# Substitutions in a minibinder against acetylcholine-binding protein

Our target is acetylcholine-binding protein from Lymnaea stagnalis.

Target sequence: LDRADILYNIRQTSRPDVIPTQRDRPVAVSVSLKFINILEVNEITNEVDVVFWQQTTWSDRTLAWNSSHSPDQVSVPISSLWVPDLAAYNAISKPEVLTPQLARVVSDGEVLYMPSIRQRFSCDVSGVDTESGATCRIKIGSWTHHSREISVDPTTENSDDSEYFSQYSRFEILDVTQKKNSVTYSCCPEAYEDVEVSLNFRKKGRSEIL

Starting binder sequence: MTERERLIRIALKQMEVLAEYYPEYGSVSALRKQAEIRNEDLRELAGDDPDEAPTISVEERDGRLTLVLTVRGEVLKRIPL

Modelled complex:
Amino acid sequence: LDRADILYNIRQTSRPDVIPTQRDRPVAVSVSLKFINILEVNEITNEVDVVFWQQTTWSDRTLAWNSSHSPDQVSVPISSLWVPDLAAYNAISKPEVLTPQLARVVSDGEVLYMPSIRQRFSCDVSGVDTESGATCRIKIGSWTHHSREISVDPTTENSDDSEYFSQYSRFEILDVTQKKNSVTYSCCPEAYEDVEVSLNFRKKGRSEIL
Amino acid sequence: MTERERLIRIALKQMEVLAEYYPEYGSVSALRKQAEIRNEDLRELAGDDPDEAPTISVEERDGRLTLVLTVRGEVLKRIPL
Repeated sequence: LDRADILYNIRQTSRPDVIPTQRDRPVAVSVSLKFINILEVNEITNEVDVVFWQQTTWSDRTLAWNSSHSPDQVSVPISSLWVPDLAAYNAISKPEVLTPQLARVVSDGEVLYMPSIRQRFSCDVSGVDTESGATCRIKIGSWTHHSREISVDPTTENSDDSEYFSQYSRFEILDVTQKKNSVTYSCCPEAYEDVEVSLNFRKKGRSEIL
Repeated sequence: MTERERLIRIALKQMEVLAEYYPEYGSVSALRKQAEIRNEDLRELAGDDPDEAPTISVEERDGRLTLVLTVRGEVLKRIPL
């Protein structure tokens, strides 16, 4: 098969509206944030304007093909795929996607979707003009699916936190940590999972740049 | 800006986000869950003054849904869906 054949087959078999669970197991979604810039910090309102890659992976075996005589990976518009309905729970704006909405699909059904996103968050930014900096927490989980349908886990363990971060930013990253939470809310009998990303950052050493 | 004003600003922006997501994911139960997530966060931000925490609720009347923001029993904003 060539790439066009693989894409044709995906369009014919994909079910974008159907979550690709395997029997009784949730879809395992891995999420990692790679920060690109911090555009604005409002210390009066406790608001941050951030740009980041949202590296997201999951498996959809309905997309798989035999790669013996075929490409191992293809780029697919996300409109042709089921994509997890992840949202940031402390966002104060909807995400602005800055990149073409294409996912990479591997022949074994692994999907990588890594949009660049600009989004605003509420978080305590006190300390941003100090040596220890401020810490902003971003919680990402499914809008609709509980833990028996979607599980979320962080993917990044040993990455350089500043790898994608703009050297022209007015801010610098001190540390990024990630942890998984599972929470049962009072509304609801099922547990819901999120990945909580803690971004520790500060103004660069010339703090008088205003 | 007072802490009360800051909490209300955050809650209003969170209501706008909920209203933008609802058409794409139109489950009333999911919407109520998402409102409760925000309410727990707002109560935590209110700290020692829980009566100052804004509350986002979902009203259903005649088949229509409305997001309602309440502080100390007073309605401050309604967003029809």

None of these binders has been made or tested, so every structure and outcome is a prediction.

## Tyr21 to Trp and Arg38 to Ile

In this mutant, the bond with the target is predicted to be weaker than in the starting design, our incumbent. Binder position 21 leaves target Lys94 and Trp143 for Asn90, Arg137 and Lys139, while position 38 moves from target Tyr89 to Trp143. The whole binder sits differently, and we cannot blame either substitution alone.

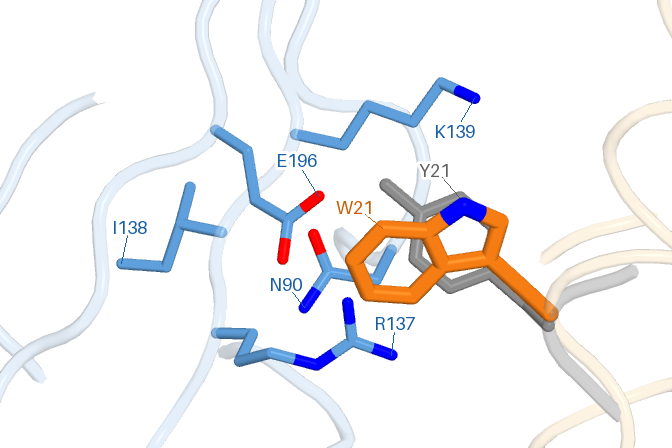
Tyr21 to Trp near target Asn90, Arg137 and Lys139, with the old binder overlaid on the new pose (old side chain gray, new orange, target residues blue). Throughout, dashed lines are the polar contacts of just the one model drawn; the text counts only contacts that most of the models share.

## Ala30 to Thr, Glu36 to Val and Glu40 to Phe

The predicted effect on binding is negative. Binder position 30 shifts from target Thr144 to Trp143, and position 40 stays against Tyr185. The new valine touches target Tyr185 and Cys187 but gives up glutamate's hydrogen bond to Ser186. Binder Lys33 also loses its bonds to the target backbone. These losses may outweigh polar contacts gained elsewhere.

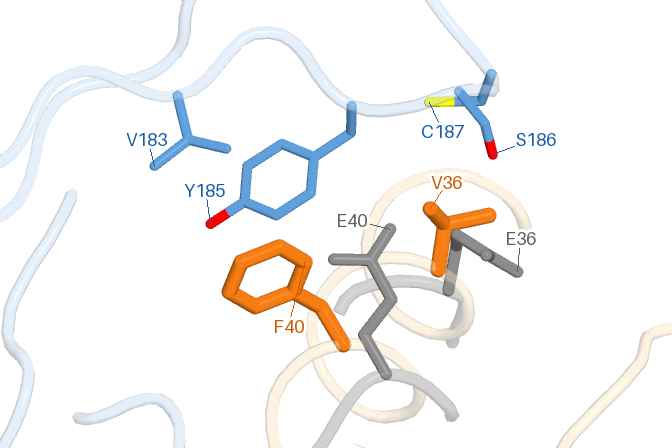
Glu36 to Val and Glu40 to Phe, with target Tyr185, Ser186 and Cys187.

## Arg9 to His and Lys33 to Met

With this pair, the binder is expected to hold about as tightly as the incumbent. Histidine replaces a salt bridge to target Glu47 with a hydrogen bond. Methionine forfeits lysine's hydrogen bonds to the backbone of target Ser142 and Trp143, yet still lies against Cys187, Cys188 and Tyr192. Perhaps lysine's hydrocarbon stretch does much of its work. We keep the incumbent, as with every tie.

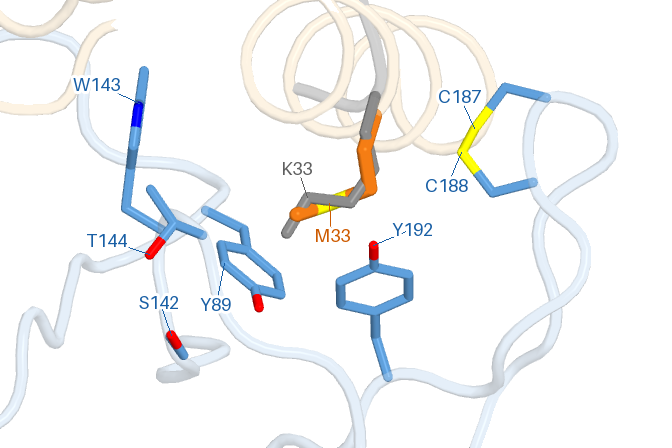
Lys33 to Met among target Ser142, Trp143, Cys187, Cys188 and Tyr192.

## Glu24 to Tyr, Glu36 to Leu and Ile37 to Trp

In this mutant, the modelled bond is far weaker, and the pose changes. Binder position 24 trades its salt bridge with target Lys94 for contacts with Ser122, Cys123, Asp124 and Arg137. Leucine finds no lasting partner, and position 37 leaves target Tyr89 and Tyr185 for Ile92 and Ser93. Tryptophan may be too bulky for isoleucine's place, though the lost polar contacts could matter too.

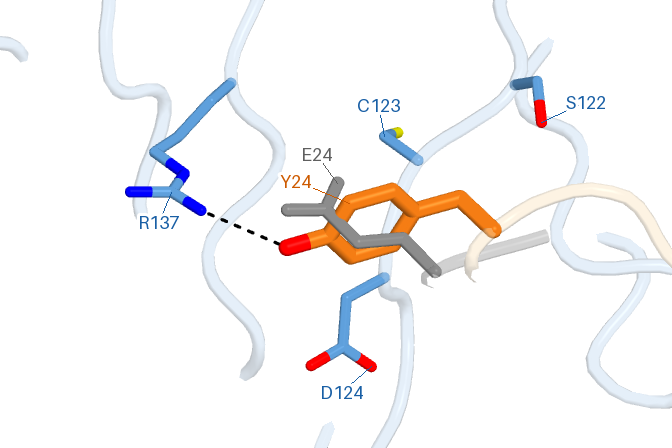
Glu24 to Tyr near target Ser122, Cys123, Asp124 and Arg137, with the old binder overlaid on the new pose.

## Arg32 to Met and Asp49 to Glu

The computed effect on binding is roughly neutral. Neither original residue steadily touches the target. Afterwards, methionine only grazes target Cys187 and binder position 49 remains free, which probably explains the tie.

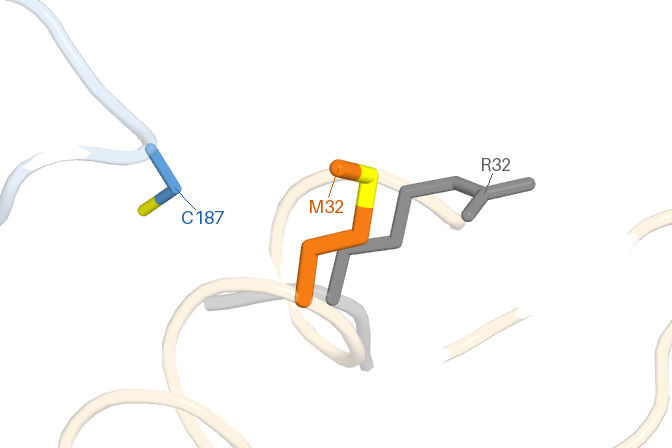
Arg32 to Met beside target Cys187.

## Glu20 to Asp, Val28 to Pro and Asp49 to Glu

Here the binder is predicted to grip much as the incumbent does. Binder Asp20 keeps the negative charge and the contact with target Lys94, while binder positions 28 and 49 stay off the interface. A shorter acid seems acceptable.

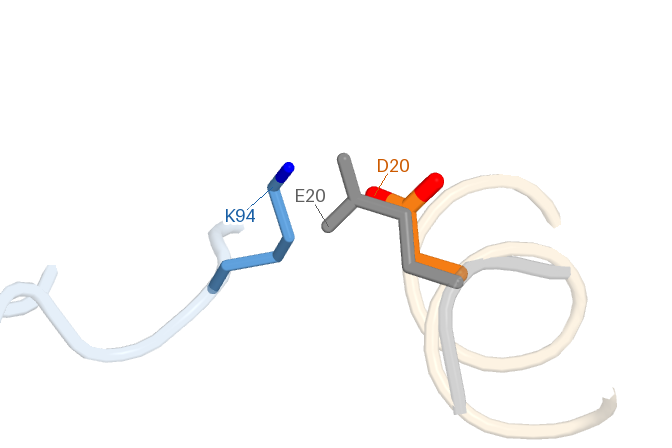
Glu20 to Asp beside target Lys94.

## Glu20 to Leu

In the leucine mutant, the predicted bond is weaker than in the incumbent. Contact with target Lys94 disappears, as does the hydrogen bond from binder Glu36 to target Ser186. Since aspartate is tolerated, we can infer that this charged neighbour suits a polar side chain better than a greasy one.

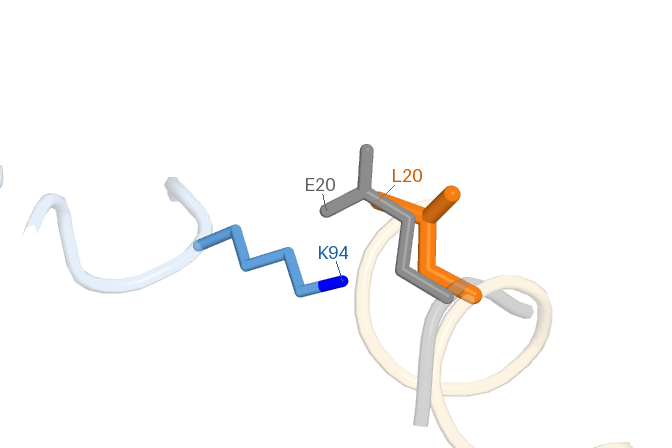
Glu20 to Leu, with target Lys94.

## Met1 to Trp and Arg38 to Leu

The expected effect on binding is about neutral. Tryptophan rests on target Thr45, as methionine does. Where arginine leans on target Tyr89, leucine only brushes Tyr89 and Asn90, so the arginine appears dispensable here.

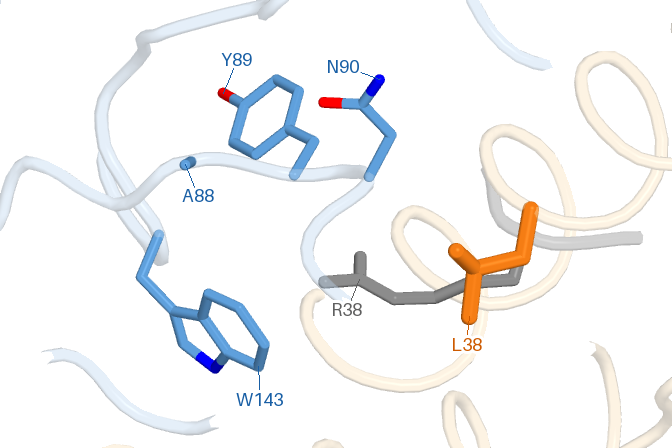
Arg38 to Leu near target Tyr89 and Asn90.

## Gln34 to Met

With methionine here, modelled binding is about as tight as before. Glutamine's hydrogen bond to the backbone of target Trp143 goes, but methionine nestles against both Trp143 and Tyr89. Packing may offset the lost bond. The starting design remains our incumbent.

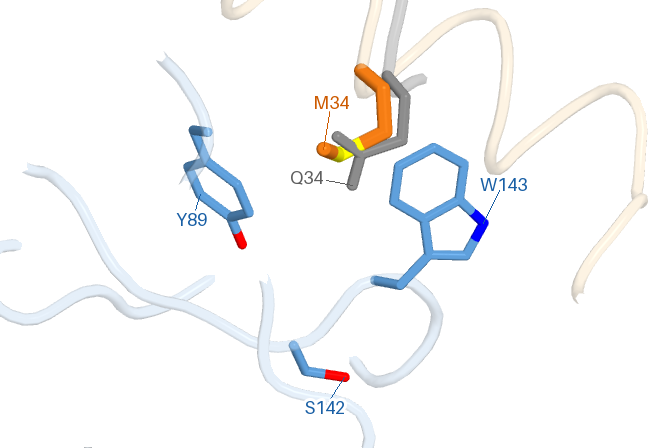
Gln34 to Met with target Tyr89, Ser142 and Trp143.

## Ile10 to Thr

In the threonine mutant, the bond with the target is predicted to be stronger. Isoleucine, on the binder's first helix, simply rests against target Ser122. Threonine is similarly branched, but its hydroxyl allows a hydrogen bond with that serine, the likely source of the gain. This becomes the incumbent.

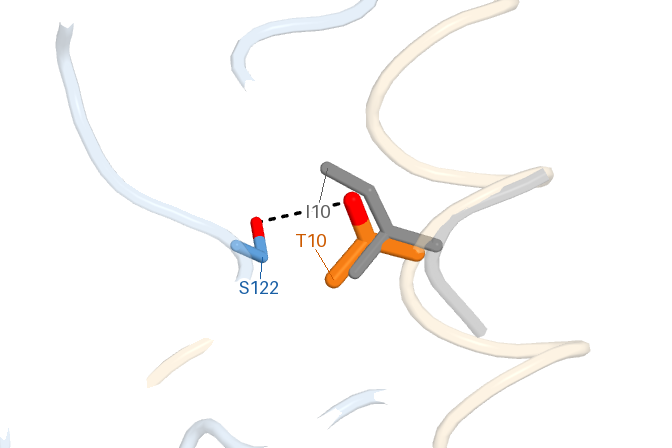
Ile10 to Thr beside target Ser122.

## Leu18 to Ala, Pro23 to Ala and Asp41 to His

The predicted effect on binding is positive. On the second helix, binder position 41 exchanges a salt bridge with target Lys139 for packing and a hydrogen bond with Ser122. Binder position 23 stays out of contact, and position 18 now only skims target Trp143. The smaller side chain may make room, because the backbone of binder Gly26 gains a hydrogen bond to that tryptophan. Binder Lys13 also gains a salt bridge with target Glu47. We cannot divide the credit, and all three substitutions carry forward.

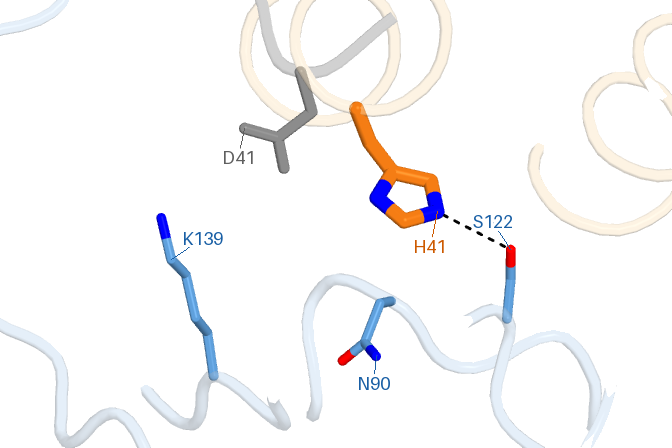
Asp41 to His with target Asn90, Ser122 and Lys139.

## Lys33 to Arg and Gln34 to Arg

With two arginines, the binder is expected to hold much like the incumbent. Binder Arg33 keeps the hydrogen bond to the backbone of target Trp143 but loses the one to Ser142. Binder Arg34 adds bonds to the target backbone at Ala87, Gly141 and Ser142. Burying charge may cancel that benefit, as may the lost hydrogen bond between binder His41 and target Ser122.

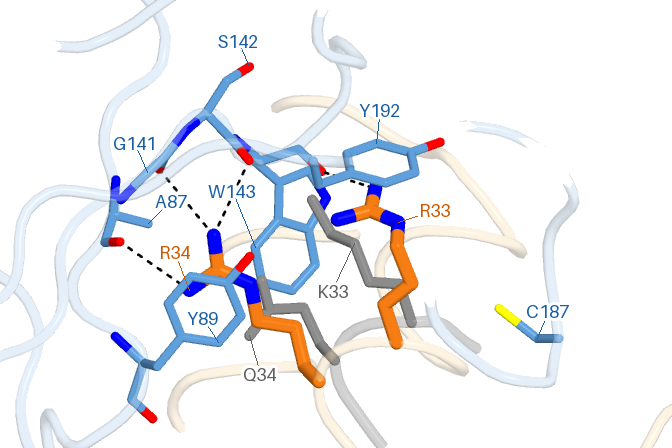
Lys33 to Arg and Gln34 to Arg among target Ala87, Gly141, Ser142 and Trp143.

## Gln34 to Met on the current incumbent

This time the computed effect on binding is negative. Both side chains lie against target Tyr89 and Trp143, so those contacts do not explain it. Earlier, this substitution gives a tie, which suggests that its effect depends on the surrounding binder.

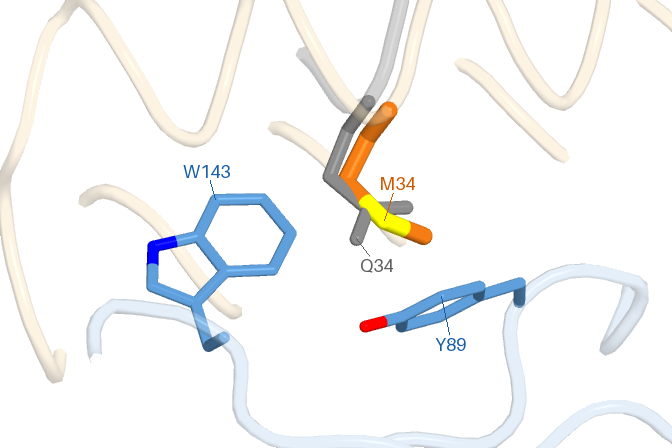
Gln34 to Met beside target Tyr89 and Trp143.

## Gln14 to Met and Glu20 to Ser

In this mutant, the predicted bond is stronger than in the incumbent. Glutamine only grazes the target loop from Tyr89 to Ile92, whereas methionine settles against Asn90. Serine maintains contact with target Lys94, consistent with that site suiting polarity without requiring charge. Either substitution could be responsible, and we keep both.

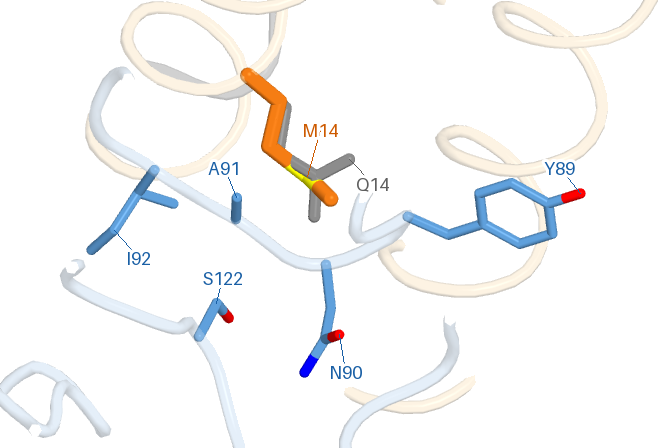
Gln14 to Met near target Tyr89, Asn90, Ala91 and Ile92.

## The substitutions taken together

That mutant is our overall best, predicted to bind far better than the starting design. It carries Ile10 to Thr, Gln14 to Met, Leu18 to Ala, Glu20 to Ser, Pro23 to Ala and Asp41 to His.

Final sequence: MTERERLIRTALKMMEVAASYYAEYGSVSALRKQAEIRNEHLRELAGDDPDEAPTISVEERDGRLTLVLTVRGEVLKRIPL

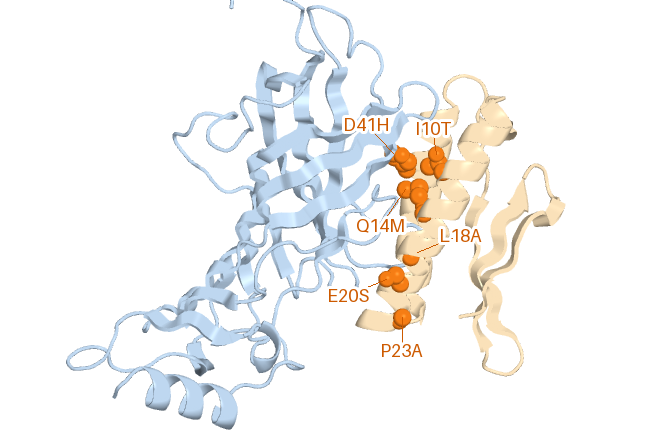
The final complex, with the target pale blue, the binder pale orange and the substituted side chains as orange spheres.

So what does this target want? The predictions favor packing around its aromatic residues: binder Tyr21, Tyr25, Ala30, Leu31 and Gln34 against target Trp143, and binder Ile37 against target Tyr89 and Tyr185. A long side chain at binder position 33 reaches target Cys187 and Tyr192, while binder Met14 and Val17 cover the target loop from Asn90 to Ser93.

Around that packing, they favor polar partners. The clearest case is binder Thr10, with binder His41 also facing target Ser122. Binder Arg9 and Lys13 pair with target Glu47, binder Glu36 with target Ser186, and binder Glu44 with target Arg137.

They discourage leucine at binder position 20 and, in the improved binder, methionine at 34. Less certainly, because those substitutions come in groups, they argue against tryptophan at 21 or 37 and a hydrophobic side chain at 36.